An arginine on one strand of the MAM domain of pig (Sus scrofa) zonadhesin stands out in this site, where an antibody Fv meets it with aromatic, polar and acidic side chains. Every structure here, and every gain, loss or lack of change, is a computed estimate rather than a measurement.

Target sequence: PGGFYMLLDPKNAKPRQRSALLSPLIQSSGCLSLSFQYTQRGQASGATLMVYASVLGSIRKHTLFSGQPGPSWQPVSVNYTSQGQIQFTLVGVFGKIPEPAVAVDAISIAPCEE

Starting antibody: VH: EVQLVESGGGLIQPGGSLRLSCAASGFYLIVYVMSWVRQAPGKGLEWVSVIWGELFRGYADSVKGRFTISRDNSKNTLYLQMSSLRAEDTAVYYCARNDDTDENYWGQGTMVTVSS VL: DIQMTQSPFTLSASVGDRVTITCRASQSISDEFNWYQQKPGKAPKLLIYAVKGLESGVPSRFSGSESGTDFTLTISSLQPEDFATYYCQQQDDTTWTFGQGTKVEIK

This is the structural model for those sequences.
């Protein structure tokens, strides 16, 4: 995805660990819409995808989305309204199974449709 | 299994410096909200500092400018660099994983005593 | 700064009693509000997150609620293992604050 980077590669992560994709800092003057698709990967059922927003200068992690992937690709769109520099973080939360359980694709960030 | 092990506490004179370490196993620190919380003997809990991701750090007013939270991802270790220590900094210091989607974990704590 | 005023400071109760502990925030806060239990010589343990959510392994006799700036922890039927000190905590955008604690003692 354009501008996202991987903080932890699932192939390098230890069992029961998380993987994360982080956006660059994005200057917002209002509402941003984050869109993506996600699906179950491997044998690790019960995984969760979490999506957060953080604003530079704040210590609070804002939860925008929580969902368990299914066997088919599912589209998700979430909005976040804030002023300033924003980072979106997509976190795959794995149970006891070490393999990646969540795949994410088609990530885009755009102003909200109003 | 998740474990958090604090170390680096001890006796130090006022004005001195210490660095506390919190070695984490069973999870990677960087994708969790991590904090330091202290408790003076016989007193209540006091939040000290928090770290999330690469950019987000917070400090209690009582330690701002004197304490620095940091993390070494290659060692999966959280740090609290303490300087200009005062008697009121005397406490057990806990490292904690404070995440909204997973179990909360605390270490056993490390004692810091600031006394002449 | 947000202050959390916890009451009572000490509470004497018997096994089987309904116990209620209150925290009042000095201003409106988000649902980023937790309750912790601490036994002597031990690290704190999270009981309730996000005002009402029970942490894994916490018995259903514990519950949380809010009304305005008042937050309440209730133990519906006190058990011997519940004698401990309880702390509330808020997490705003810039600081986290604990209440002063409530010690629940055997009557």
């Amino acid at each position: 995805p354009g501008g996202f980077y991987m903080l932890l590669d699932p192939k390098n992560a230890k069992p029961r660990q998380r993987s994360a994709l982080l956006s660059p800092l994005i200057q917002s003057s209002g509402c941003l819409s984050l869109s993506f698709q996600y699906t179950q990967r491997g044998q690790a059922s019960g995984a969760t995808l979490m999506v957060y927003a953080s604003v530079l200068g704040s210590i609070r992690k804002h939860t925008l989305f929580s969902g368990q992937p299914g066997p088919s690709w599912q589209p998700v769109s979430v909005n976040y309204t804030s002023q300033g520099q924003i980072q979106f973080t997509l976190v795959g939360v794995f149970g006891k199974i070490p393999e990646p359980a969540v795949a994410v694709d088609a990530i885009s960030i755009a102003p909200c449709e109003e | 299994e998740v474990q958090l092990v604090e170390s680096g506490g001890g006796l130090i004179q006022p004005g001195g410096s210490l660095r506390l370490s919190c070695a984490a196993s069973g999870f990677y620190l960087i994708v969790y909200v991590m904090s330091w919380v202290r408790q003076a003997p016989g007193k209540g809990l006091e939040w000290v500092s928090v770290i999330w991701g690469e950019l987000f750090r917070g400090y209690a007013d009582s330690v701002k400018g004197r304490f620095t939270i940091s993390r070494d991802n290659s060692k999966n270790t959280l740090y609290l660099q303490m300087s200009s220590l005062r008697a009121e900094d005397t406490a057990v210091y806990y490292c904690a994983r404070n995440d909204d989607t997973d179990e909360n974990y605390w270490g056993q704590g490390t004692m810091v005593t600031v006394s002449s | 700064d947000i202050q959390m005023t916890q009451s009572p400071f000490t509470l004497s109760a018997s096994v089987g009693d309904r116990v209620t502990i209150t925290c009042r925030a000095s201003q409106s806060i988000s649902d980023e509000f937790n309750w912790y239990q601490q036994k002597p010589g031990k690290a704190p343990k999270l009981l309730i997150y996000a005002v009402k959510g029970l942490e894994s392994g916490v018995p259903s006799r514990f519950s949380g609620s809010e009304s305005g700036t008042d937050f309440t922890l209730t133990i519906s039927s006190l058990q011997p293992e519940d004698f401990a000190t309880y702390y509330c905590q808020q997490q705003d955008d810039t600081t986290w604050t604990f209440g002063q604690g409530t010690k629940v003692e055997i009557k």

Numbering is sequential along each chain. The arginine is target Arg18, flanked by heavy-chain CDR-H1 and CDR-H3. CDR-H2 lies against target Tyr52, Ser54 and Val55, while the light chain meets the target loop from Ser58 to Arg60. Each candidate is compared with the parent, the best design so far.

## Candidate 1

What does heavy-chain V31K do in CDR-H1?

Result: It is predicted to be damaging, and no reliable pose emerges. Val31 rests against target Leu8 and Arg18, with its backbone hydrogen-bonded to Arg18. Lysine probably brings an unwelcome positive charge between a leucine and an arginine. The parent stays.

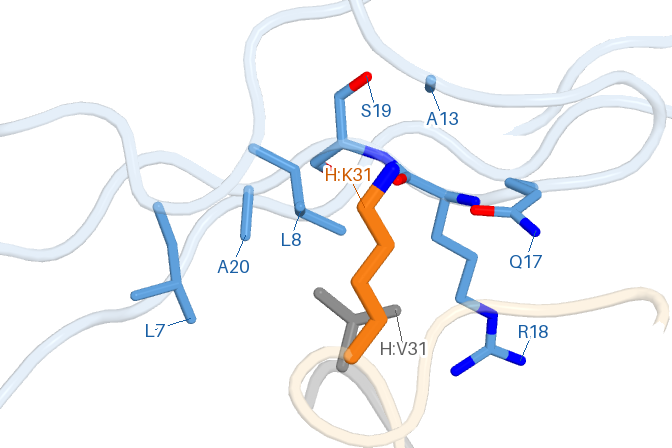
Heavy-chain V31K laid onto the parent's pose near target Leu8 and Arg18, with the old side chain gray, the new one orange and target residues blue. Dashes in these pictures mark polar contacts in a single prediction; the text follows the consensus of the predictions, so the two can differ.

## Candidate 2

How do heavy-chain W52E and G58F fare together in CDR-H2?

Result: The pair is predicted to be deleterious, and its binding mode is uncertain. Trp52 packs against target Tyr52, Lys61 and Thr89 and hydrogen-bonds to Ser54, while Gly58 only grazes target Ile59. Losing the broad indole ring or adding bulk at 58 could be responsible. Neither is kept.

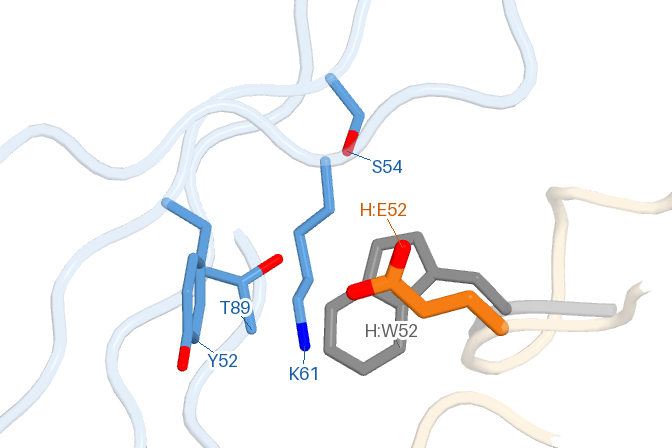
Heavy-chain W52E laid onto the parent's pose, with target Tyr52, Ser54, Lys61 and Thr89.

## Candidate 3

What follows from heavy-chain V31L?

Result: This mutation is predicted to stabilize the complex. Leu31 retains valine's contacts, including the backbone hydrogen bond, and also reaches target Leu7 and Asp9. A longer nonpolar side chain seems to cover this leucine-rich patch more fully. The candidate becomes the parent.

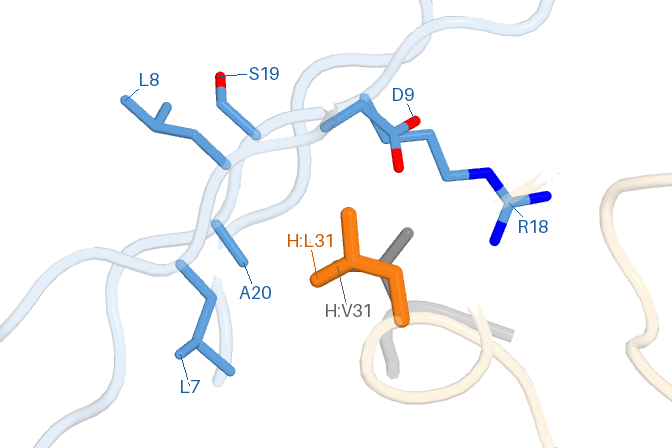
Heavy-chain V31L among target Leu7, Leu8, Asp9 and Arg18.

## Candidate 4

What is the effect of heavy-chain L55Y with R57K?

Result: Together they are predicted to be advantageous. Tyr55 keeps leucine's contact with target Leu25 and extends to Gln87, whereas residue 57 only brushes target Ile59 in either form. Elsewhere, heavy-chain Tyr32 gains a hydrogen bond to target Asp9, and light-chain Glu32 loses a salt bridge to target Arg60. The ring is a plausible cause, though this pair cannot establish that. Both are carried forward.

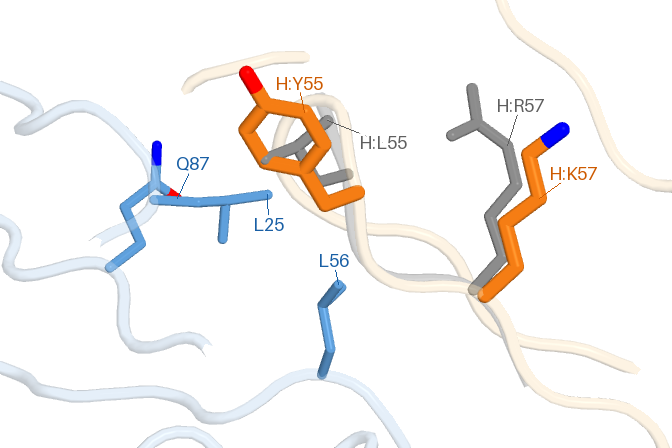
Heavy-chain L55Y and R57K, with target Leu25, Leu56 and Gln87.

## Candidate 5

How does the complex respond to heavy-chain F56N?

Result: The mutation is predicted to be severely damaging. Phe56 lies across target Ser54, Val55, Leu56 and Gln87. Asn56 instead touches target Ser58 and hydrogen-bonds to the backbone of Val55 and Ser58. These bonds apparently cannot repay the lost aromatic packing, so Phe56 stays.

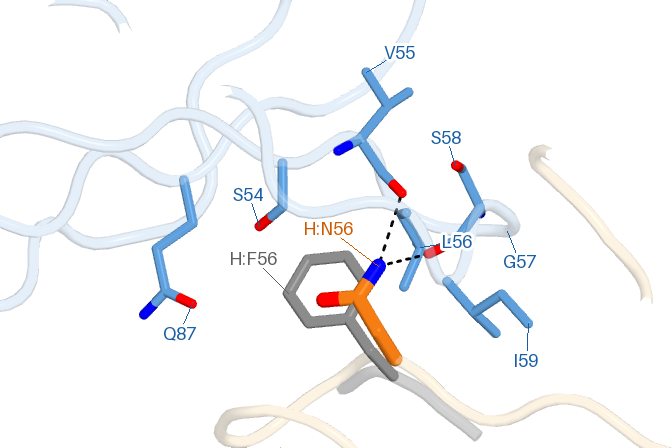
Heavy-chain F56N beside target Ser54 to Ile59 and Gln87.

## Candidate 6

What happens with heavy-chain G53L?

Result: A beneficial effect is predicted. Gly53 has no lasting target contact, but Leu53 packs against target Leu22, probably covering unused hydrophobic surface. CDR-H1 also adjusts, gaining contacts with target Leu8, Gln17 and Ser19 while releasing Asp9. This is the new parent.

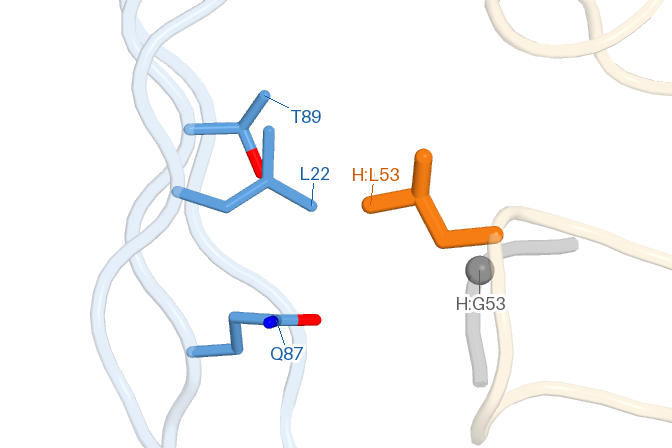
Heavy-chain G53L with target Leu22, Gln87 and Thr89.

## Candidate 7

What comes of combining heavy-chain L31N and V50I?

Result: The combination is predicted to destabilize the complex. Asn31 adds a hydrogen bond to the backbone of target Arg18 but gives up leucine's packing on Leu7, Leu8, Ser19 and Ala20. Ile50 contacts target Ile59 just as valine does. The lost nonpolar cover is the likelier cause, although the mutations are not separated. Both are dropped.

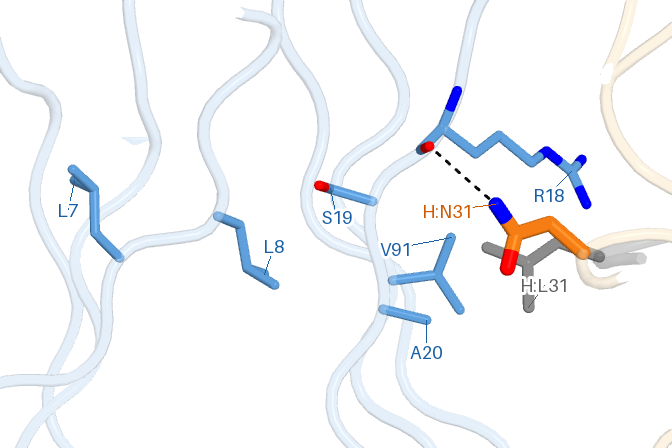
Heavy-chain L31N near target Leu7, Leu8, Arg18, Ser19 and Ala20.

## Candidate 8

What does the reversion heavy-chain Y55L do on its own?

Result: It is predicted to be deleterious. Leu55 still touches target Leu25, Leu56 and Gln87, and adds Ser54 and a backbone hydrogen bond to Gly57. However, the pose shifts, and heavy-chain Leu31 loses its backbone hydrogen bond to target Arg18. Tyrosine may help seat the whole antibody, which would also fit candidate 4. Tyr55 remains.

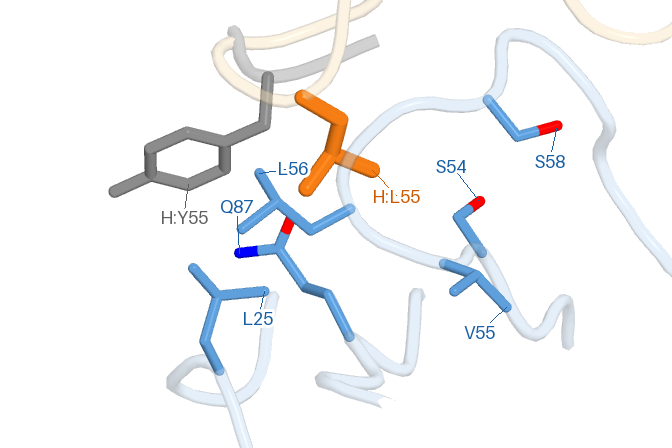
Heavy-chain Y55L with target Leu25, Ser54, Leu56 and Gln87.

## Candidate 9

How does heavy-chain F56S compare with the parent?

Result: Serine is predicted to be damaging. It hardly reaches target Ser54 and Ser58, leaving the ring's packing unreplaced, and heavy-chain Trp52 loses its hydrogen bond to target Ser54. As with asparagine, a small polar group seems a poor match for this surface. The parent is unchanged.

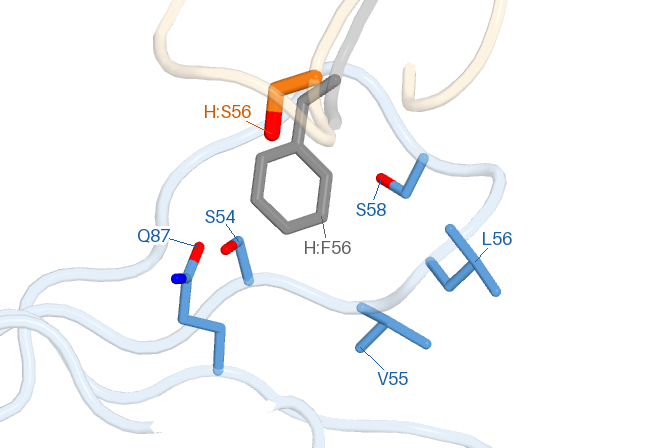
Heavy-chain F56S near target Ser54, Val55, Leu56, Ser58 and Gln87.

## Candidate 10

What do heavy-chain D99Q and Y105L do in CDR-H3?

Result: The pair is predicted to be beneficial. Asp99 forms salt bridges with target Arg18 and Lys61, yet Gln99 makes no persistent target contact, and neither does residue 105 before or after. Instead, heavy-chain Asp100 and Asp102 gain salt bridges to Arg18 and Tyr32 gains a hydrogen bond to it, while Asp100 leaves target Tyr52. The loop may be rearranging its acidic groups more favorably, but neither mutation can be credited alone. Both enter the parent.

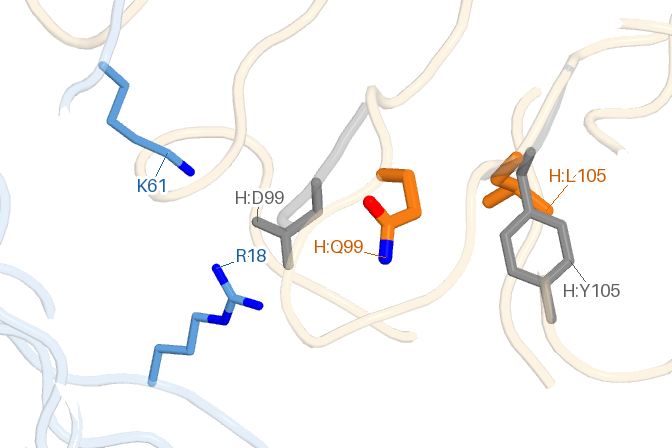
Heavy-chain D99Q and Y105L, with target Arg18 and Lys61.

## Candidate 11

What is the outcome of heavy-chain Y28G with L53F?

Result: These mutations are predicted to destabilize the complex. Gly28 trades tyrosine's packing on target Leu8 and Gln17 for a backbone hydrogen bond to Asp9. Phe53 keeps target Leu22 and adds Leu7 and Thr89, but heavy-chain Ile30 and Leu31 lose contacts. Either the missing ring at 28 or crowding at 53 could loosen CDR-H1. Neither is retained.

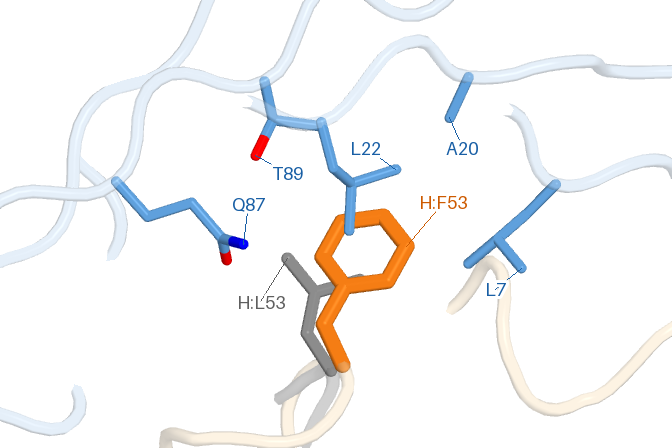
Heavy-chain L53F among target Leu7, Ala20, Leu22 and Thr89.

## Candidate 12

How does heavy-chain T101D fare?

Result: A deleterious effect is predicted. Thr101 hydrogen-bonds to target Arg18 and packs on Met50, while Asp101 exchanges both for a hydrogen bond to target Tyr52. Heavy-chain Asp100 and Asp102 also lose their salt bridges to Arg18. An acid between two others probably disturbs the loop through repulsion. Thr101 stays.

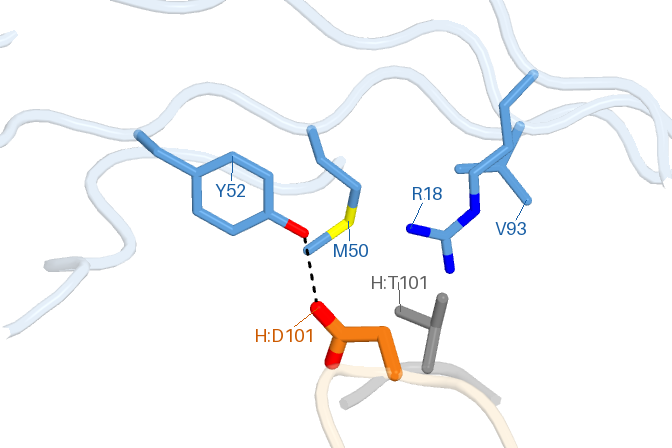
Heavy-chain T101D with target Arg18, Met50, Tyr52 and Val93.

## Candidate 13

What changes with heavy-chain D102E and light-chain D93N?

Result: The pair is predicted to be neutral. Glu102 preserves the salt bridge to target Arg18. In CDR-L3, Asn93 loses the salt bridge to target Arg60 but keeps its backbone hydrogen bonds with Ser58 and Ile59. That charge pair appears dispensable, unless the glutamate compensates. The parent stands.

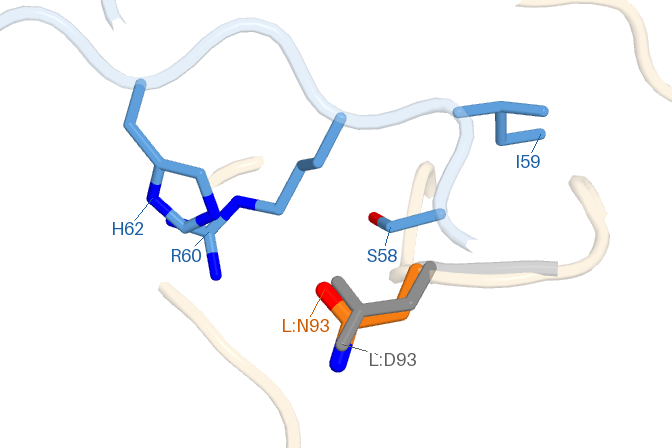
Light-chain D93N beside target Ser58, Ile59, Arg60 and His62.

## Candidate 14

What does heavy-chain W52A do?

Result: It is predicted to be strongly deleterious, with no dependable pose. In the parent, Trp52 hydrogen-bonds to target Ser54 and packs on Lys61, and a methyl group is unlikely to replace either interaction. This single mutation suggests that losing tryptophan could also account for candidate 2. Trp52 is kept.

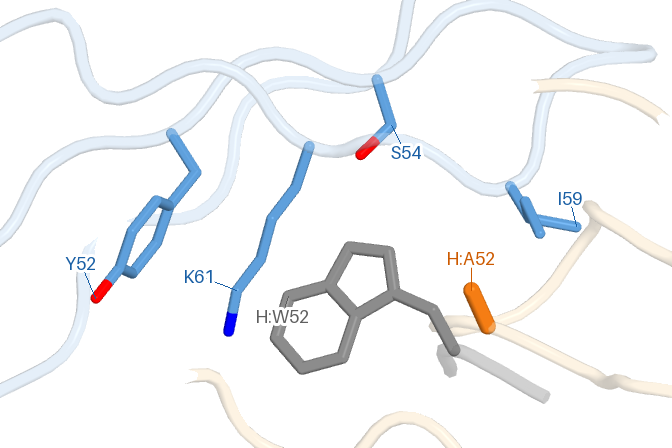
Heavy-chain W52A with target Tyr52, Ser54, Ile59 and Lys61.

## Candidate 15

What is the effect of light-chain S30N with T94K?

Result: They are predicted to be tolerated, with essentially no change. In CDR-L1, Asn30 packs on target Arg60 where serine makes a hydrogen bond. Thr94 only skims target Gly57 and Ile59, whereas Lys94 hydrogen-bonds to the Gly57 backbone. Light-chain Asp93 loses its bond to target Ser58, so gains and losses may cancel. Neither is adopted.

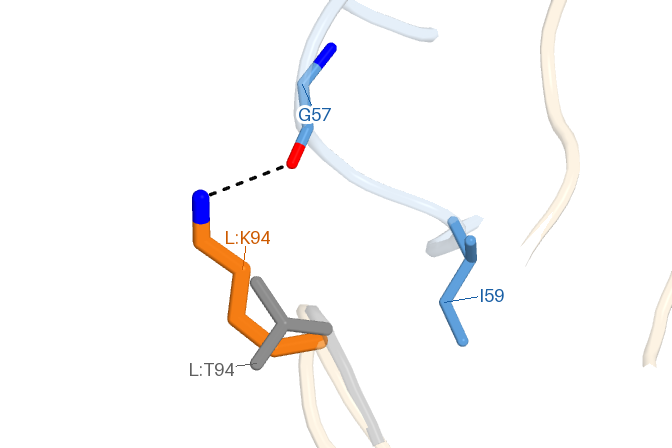
Light-chain T94K near target Gly57 and Ile59.

## What the target wants

The best design is candidate 10, carrying heavy-chain V31L, G53L, L55Y, R57K, D99Q and Y105L. It is predicted to be far more favorable than the starting antibody, and its modelled interface is confident.

Final antibody: VH: EVQLVESGGGLIQPGGSLRLSCAASGFYLILYVMSWVRQAPGKGLEWVSVIWLEYFKGYADSVKGRFTISRDNSKNTLYLQMSSLRAEDTAVYYCARNQDTDENLWGQGTMVTVSS VL: DIQMTQSPFTLSASVGDRVTITCRASQSISDEFNWYQQKPGKAPKLLIYAVKGLESGVPSRFSGSESGTDFTLTISSLQPEDFATYYCQQQDDTTWTFGQGTKVEIK

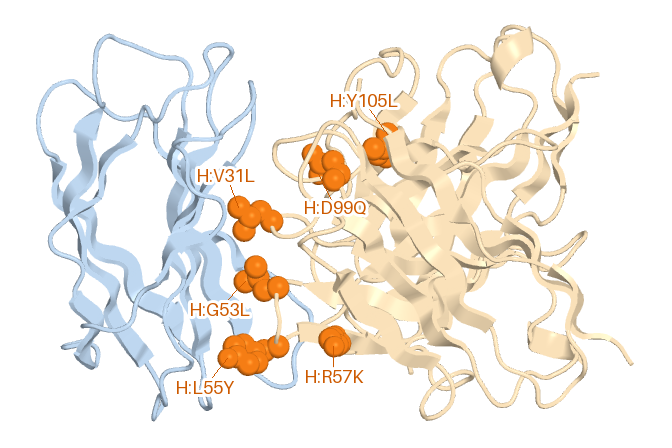
The final complex, with the target pale blue, the antibody pale orange and side chains that differ from the start as orange spheres.

The predictions favor broad nonpolar and aromatic packing from the heavy chain: leucine at 31 over target Leu8 and Arg18 to Ala20, tryptophan at 52 against Ser54 and Lys61, leucine at 53 on Leu22, tyrosine at 55 on Leu25 and Gln87, and phenylalanine at 56 across Ser54 to Leu56.

Around target Arg18, they favor acids at heavy-chain 100 and 102 with a neutral threonine between them. Light-chain positions 30, 93 and 94 appear more permissive of polar substitutions.

They argue against lysine at heavy-chain 31, small side chains at 52 or 56, another acid at 101, and trading established packing for new hydrogen bonds.